The target is Protein TusC from Enterobacterales: MKSIAFIFTNGPYGNTSSSEGLDLLLAISSLSKSNKIGVFFISDGVLLLLSKQQPAKILAKNFTVKFSILSIYDINQIYMCADSAMERGLNSNIEYILDFEFLSAKYLRHYLSKYNVILTF

The starting minibinder is: PLNYSDEDIKKAIKKLAFLFPDKITDEEIEEAVNLVKATGLDGNFSEMASSFKGDSSFDKFLRKVLRFFSIVYEIENN

The two are predicted to dock like this:
Amino acid sequence: MKSIAFIFTNGPYGNTSSSEGLDLLLAISSLSKSNKIGVFFISDGVLLLLSKQQPAKILAKNFTVKFSILSIYDINQIYMCADSAMERGLNSNIEYILDFEFLSAKYLRHYLSKYNVILTF
Amino acid sequence: PLNYSDEDIKKAIKKLAFLFPDKITDEEIEEAVNLVKATGLDGNFSEMASSFKGDSSFDKFLRKVLRFFSIVYEIENN
């Protein structure tokens, strides 16, 4: 399978785009090698990886905890836009649900250029 | 044509079934596998997904499966 970058731009609340994107990503992991998959969090998507989510907003859906499954599938190409995180008051001292690398906007575009296909959520 | 083994197709469909809010039976999974294999001969997944207009849990599941493989087919063949 061609290399695929999954870009999450939408946060955990107010729409289903990120939940649908995660489901697609997890199902694609059955068909693709883990080194062919990149996962990028930009804009409001940076909020998806916070380990402390508001309890009342997870009543029927506990979907953001499923992002931790990426490490079980050996998906290690996981990046967060440092500029988007800074704009939202996030830094390296905050507890996140999985390991990733912060990238500046410049390096994020460079890393994205290495993937054949880009899917945005 | 779709270039995945029957086992790989079934694994992906099982993951979709696991993530689906309603229960999908083993028989229904096999029906979905057979539909994907038949549709994969010419790749008309998006058109096939549109043919399932019902509101049953299985109809909703089949549309999700066919849309998933429409994306996979496009990635592999375009």

All structures and binding outcomes here are computed, and it would take experiments to confirm them.

## Variant 1

The starting design has no reliable placement on the target, so its residues have no assignable contacts. What does D8E+I75H do, lengthening an acid in binder helix 1 and putting a polar ring in helix 4?

Prediction: The variant is inferior by the score, and the starting sequence remains the working design. Its placement is still uncertain, so contacts cannot explain the loss.

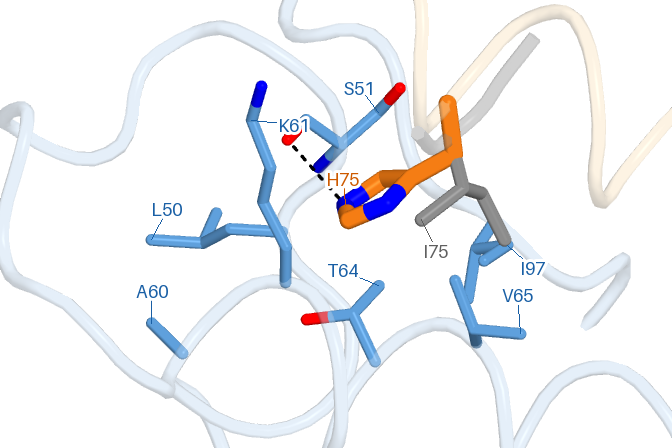
I75H, with the old binder laid onto the new pose, shows the old side chain in gray, the new in orange, and target residues including L50, K61 and V65 in blue. In every panel, a dashed line is a polar contact in that particular model; only those that persist from model to model count as bonds in the text.

## Variant 2

Binder K11 in helix 1 and E76 in helix 4 have no established partners. How does K11P+E76R compare with the working design?

Prediction: This is a predicted loss. No dependable binding mode emerges. Proline may disturb helix 1, but its effect cannot be separated from the charge reversal.

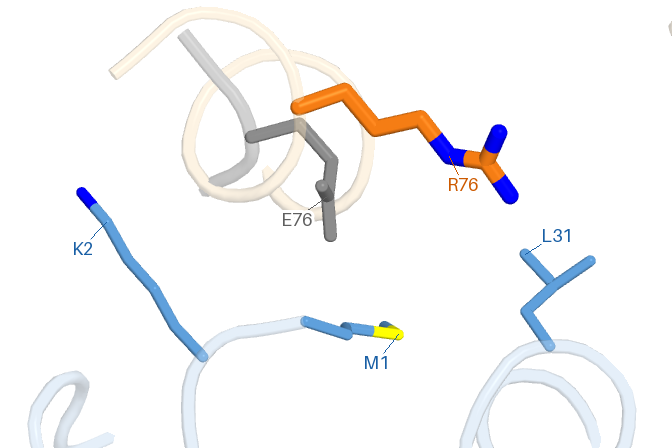
E76R is shown with target M1, K2 and L31.

## Variant 3

Y4F+E76S removes a hydroxyl from a binder loop and a charge from helix 4, both at positions without defined contacts. What follows?

Prediction: The score is essentially unchanged, and the working design stays. Binder F4 rests against target M1 and L31, while S76 grazes target M1, apparently too little to give an advantage.

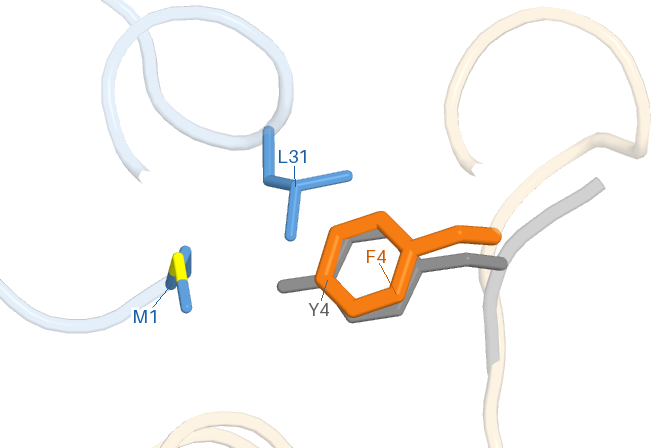
Y4F appears beside target M1 and L31.

## Variant 4

Neither D8 nor I75 of the binder has a known contact. What happens when D8K+I75F reverses one's charge and makes the other aromatic?

Prediction: The variant is less likely to bind, by the model. Its position on the target remains unresolved, leaving the cause open.

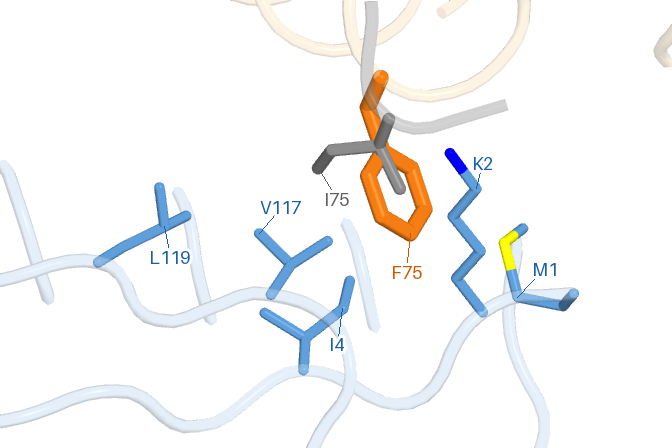
I75F is drawn with target K2, I4, V117 and L119.

## Variant 5

E31K+I75N reverses a charge in binder helix 2 and swaps a hydrocarbon for an amide in helix 4. With no partners assigned to either old residue, how does it fare?

Prediction: The result is a predicted loss. The binder again finds no convincing placement, so there is no contact to blame.

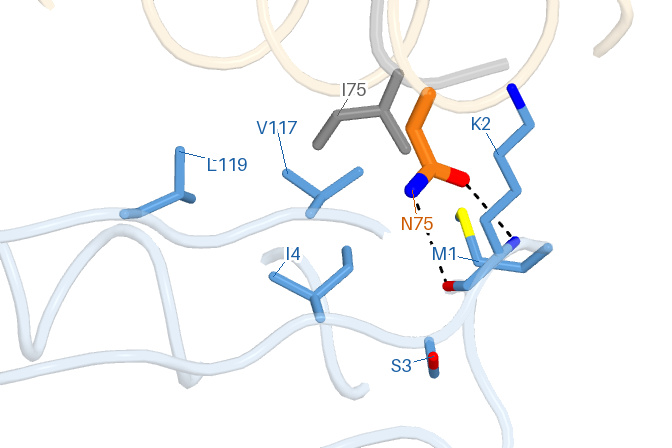
I75N is shown among target K2, I4, V117 and L119.

## Variant 6

Binder A12, L16 and E76 also lack defined contacts. What is the effect of placing sizeable nonpolar side chains there with A12M+L16F+E76L?

Prediction: By the score, this variant is inferior. It does not settle on the target, which suggests that added hydrophobic bulk is not sufficient in itself.

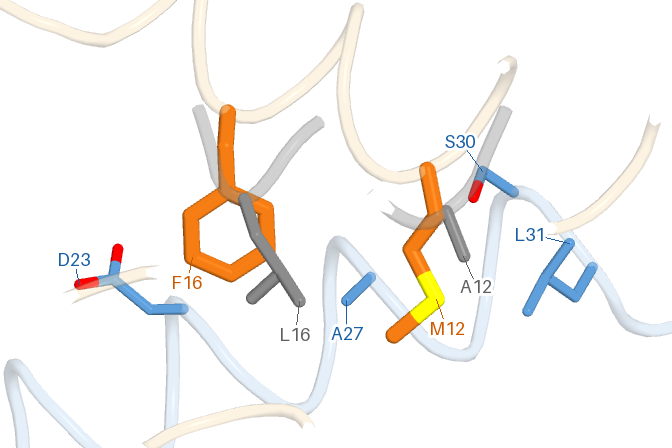
A12M+L16F appears with target D23, A27, S30 and L31.

## Variant 7

K15V+F68E+I75N removes a charge from binder helix 1 and makes two hydrophobic sites in helix 4 polar. None of the old residues has a dependable partner, so which way does the model lean?

Prediction: Binding is less likely, by the model. The placement stays uncertain, though helix 4 may have lost nonpolar surface it needs for docking.

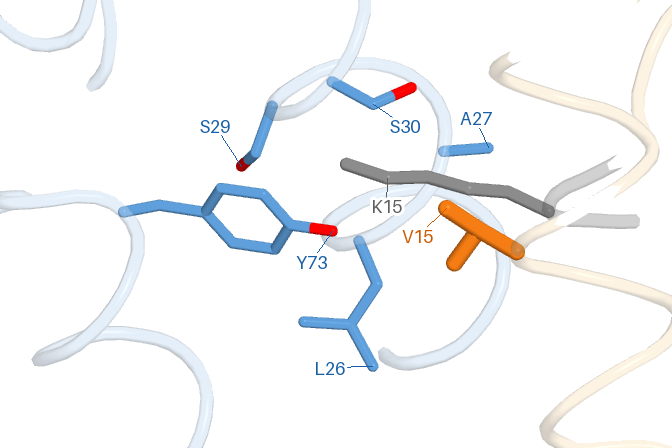
K15V is drawn with target L26, S29, S30 and Y73.

## Variant 8

D8E+F68I+E76I lengthens an acid in binder helix 1 and puts two isoleucines in helix 4, all at sites without established contacts. What is the outcome?

Prediction: This is a large predicted gain, and the variant becomes the working design. The binder now has a defined placement, with I68 against target D23 and L24. Binder E8 only brushes target S30 and L31, as I76 does target K2. The firmer contact at position 68 suggests that a compact, branched side chain suits this spot, although no substitution is tested alone.

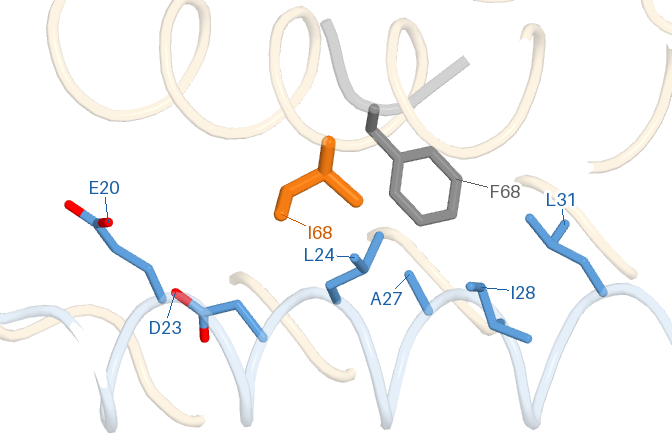
F68I is shown with target D23, L24, A27 and I28.

## Variant 9

Binder F18 lies against target I69, and binder I68 against target D23 and L24. What does F18N+I68R do to this arrangement?

Prediction: The modelled interface deteriorates sharply, and the binder loses its defined placement. Arginine might seem a match for target D23, but both substitutions put polar groups where nonpolar side chains were packed, which probably outweighs any charge attraction.

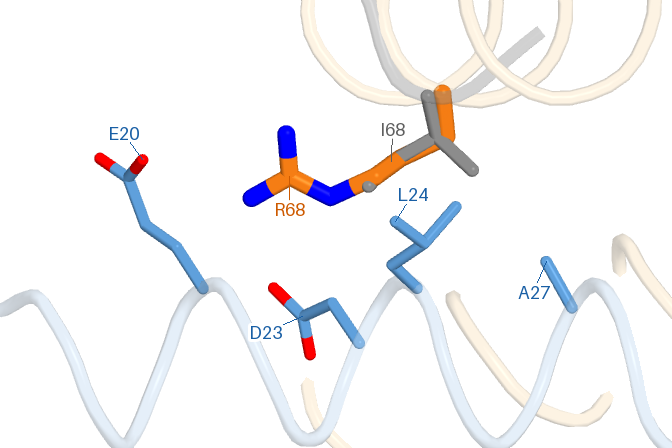
I68R appears with target E20, D23, L24 and A27.

## Variant 10

Binder I9 grazes target L31, while binder K15 lies along target L26 and Y73 and hydrogen bonds to S29 and S30. How does I9F+K15V fare?

Prediction: The variant is superior by the score and becomes the working design. F9 still only skims target L31, and V15 keeps just the contact with target L26. Elsewhere, binder K11, V72 and I75 gain packing against target S30, I28 and V117, respectively. Binder L19 loses target L22 and L26, and the I75 backbone loses its hydrogen bond to target K2.

The new packing may outweigh the lost hydrogen bonds, which are often worth little near water. K15V also occurs in the inferior variant 7, so its companions and background appear to matter.

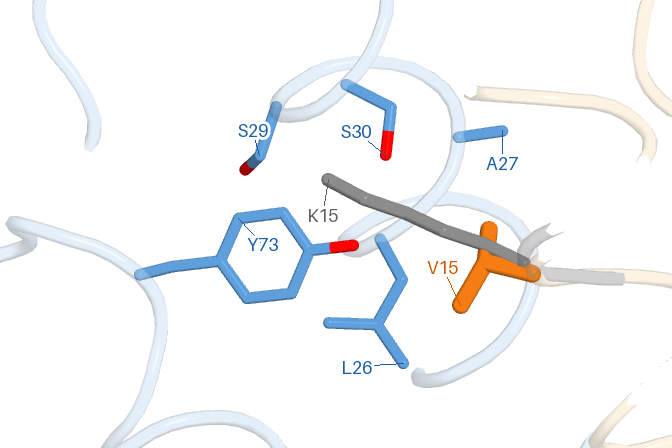
K15V is pictured beside target L26, S29, S30 and Y73.

## Variant 11

Binder L19 meets target K66 through packing and a backbone hydrogen bond, and binder I68 sits against target D23 and L24. What comes of L19I+I68F?

Prediction: The variant is far less likely to bind, by the model. I19 touches target D23, L26 and K66, and F68 spreads over target L24, A27, I28 and L31. Binder K64 and I75 also gain contacts, but A12, L16 and V72 lose theirs with target A27, D23 and I28, respectively. The ring may win its contacts by displacing its neighbours.

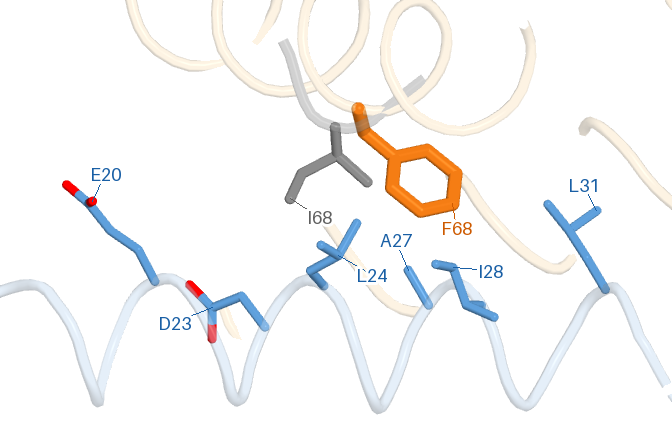
I68F is shown with target L24, A27, I28 and L31.

## Variant 12

Binder L41, in helix 2, makes no consistent contact with the target, whereas I68 touches target D23 and L24. What does L41E+I68F produce?

Prediction: A large predicted loss follows. E41 has no regular partner either, and F68 covers the same patch as in variant 11. Despite some new packing elsewhere, binder A12, L16 and V72 lose the same contacts as before. This repetition points to crowding by phenylalanine, though L41E could also unsettle the binder's fold.

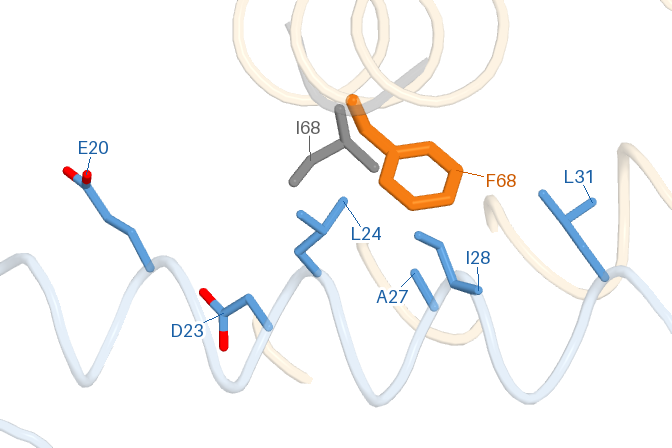
I68F is drawn among target D23, L24, A27, I28 and L31.

## Variant 13

Binder Y4, L19 and I75 rest on target L31, K66 and V117, respectively. How does the interface respond to Y4Q+L19E+I75W?

Prediction: The modelled interface deteriorates greatly. Q4 stays against target L31 and hydrogen bonds to its backbone. E19 forms a salt bridge with target K66 but also lies near the negative target D23. W75 reaches target M1, I4, I28 and S32 and bonds to the K2 backbone.

Meanwhile, binder L16, F18 and V72 lose their packing with target A27, I69 and I28, respectively. Charge repulsion and the bulk of tryptophan are both plausible causes.

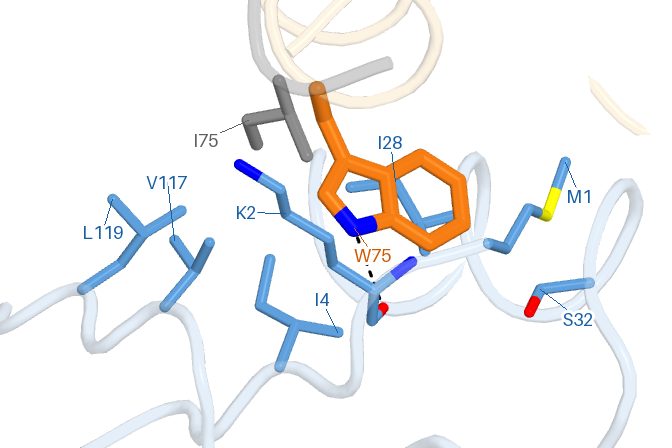
I75W appears with target M1, K2, I4, I28 and S32.

## Variant 14

Binder E8 lightly touches target S30 and L31, and binder L19 has packing and a backbone hydrogen bond with target K66. What happens when E8S+L19V shortens both side chains?

Prediction: The modelled interface improves, making this the working design. S8 nestles against target L31 and hydrogen bonds to its backbone, while V19 keeps the packing with target K66 without the hydrogen bond. Binder A12 and V72 lose target A27 and I28, so those losses alone need not be costly. Smaller side chains may let helix 1 sit more comfortably, but neither substitution can be credited separately.

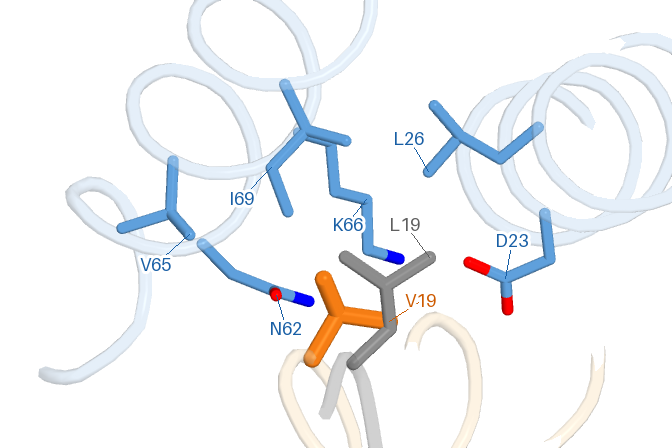
L19V is shown with target D23, L26, K66 and I69.

## Variant 15

Binder A12 and F69 both touch target L31, and binder F18 touches target I69. What is the effect of A12T+F18Y+F69Y, which gives each a hydroxyl?

Prediction: The variant is far inferior by the score, and its placement becomes unreliable. Burying hydroxyls against leucine and isoleucine probably costs hydration without supplying hydrogen bond partners, though the responsible site is unknown.

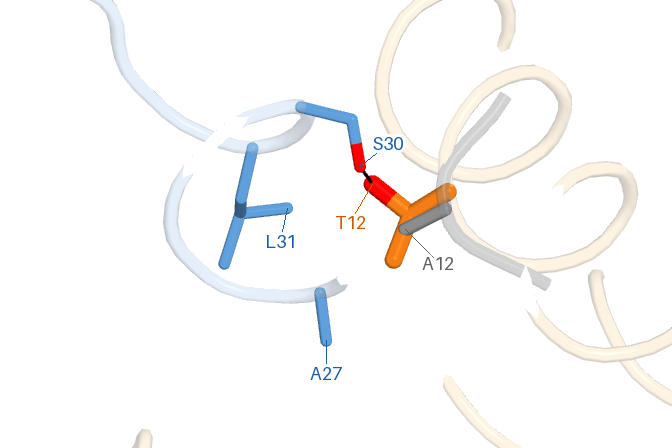
A12T is drawn beside target A27, S30 and L31.

## Variant 16

Binder Y4 and S8 contact target L31, S8 also bonding to its backbone, and binder K64 forms a salt bridge with target D23. Where does Y4E+S8Q+K64V leave the design?

Prediction: By the model, it is much less likely to bind, and no trustworthy binding mode remains. The aromatic ring, the short hydrogen bond donor and the positive charge disappear together, and any of them could matter.

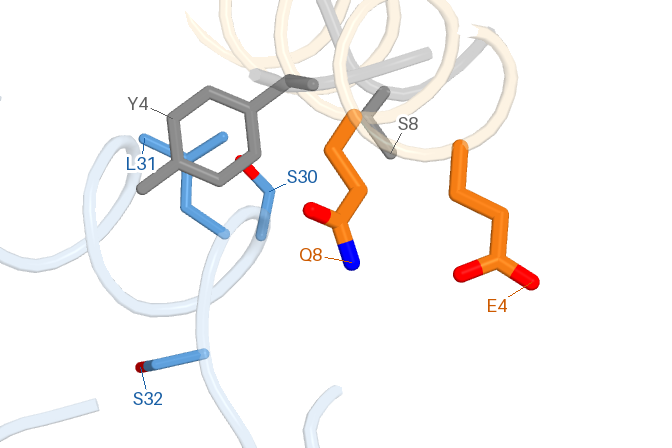
Y4E+S8Q appears with target S30, L31 and S32.

## Variant 17

Binder F18 lies on target I69, binder I71 lies on target L24, and the binder's terminal N78 grazes target K2. How does F18V+I71F+N78E compare?

Prediction: It brings a large predicted loss, and the working design stays. V18 has no consistent partner, F71 still touches only target L24, and the E78 backbone bonds to target K2. Although binder K11, V19 and V72 gain contacts, S8 loses both its packing and its hydrogen bond with target L31. Valine seems too short to reach target I69, and the loss at S8 may add to the cost.

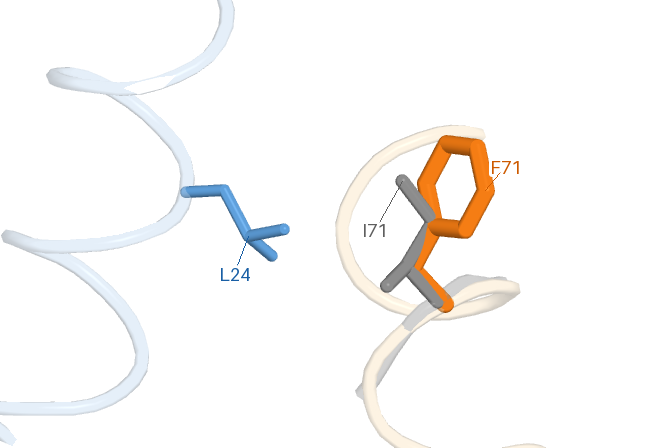
I71F is shown against target L24.

## What the target wants

The best design overall is variant 14, which carries D8S+I9F+K15V+L19V+F68I+E76I relative to the start. It is far superior to the start by the score, and its interface is modelled with confidence.

Its sequence is: PLNYSDESFKKAIKVLAFVFPDKITDEEIEEAVNLVKATGLDGNFSEMASSFKGDSSFDKFLRKVLRIFSIVYEIINN

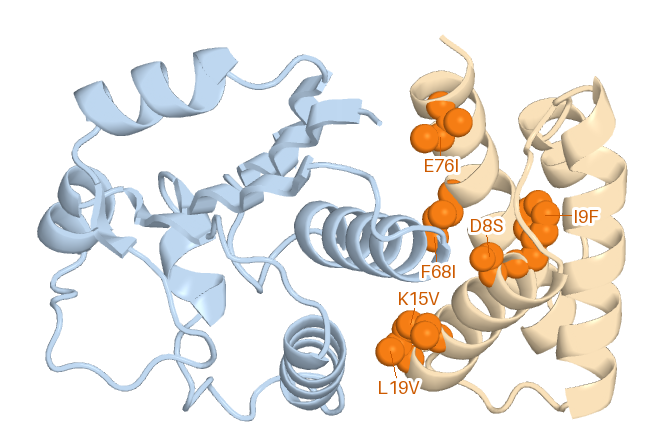
The final complex shows the target in pale blue and the binder in pale orange, with side chains that differ from the start as orange spheres.

The predictions favor a mostly nonpolar face built from binder helices 1 and 4. Target L31 is its hub, surrounded by binder Y4, S8, A12, F69 and V72. In helix 4, they favor a compact, branched I68 against target D23 and L24, with I71 also on target L24 and I75 on target V117 and L119. In helix 1, they favor valines at 15 and 19 against target L26 and K66, L16 against target D23 and A27, and a phenylalanine at 18 that reaches target I69. Two polar links complete the face: binder S8 to the target L31 backbone, and binder K64 to target D23.

The predictions disfavor an aromatic or charged residue at binder position 68, a shorter or more polar one at 18, an acid at 19, tryptophan at 75, and hydroxyls at 12 and 69. Because every variant combines substitutions, these preferences are inferences, best supported at position 68, where the model favors a side chain that fits over a larger one that touches more of the target.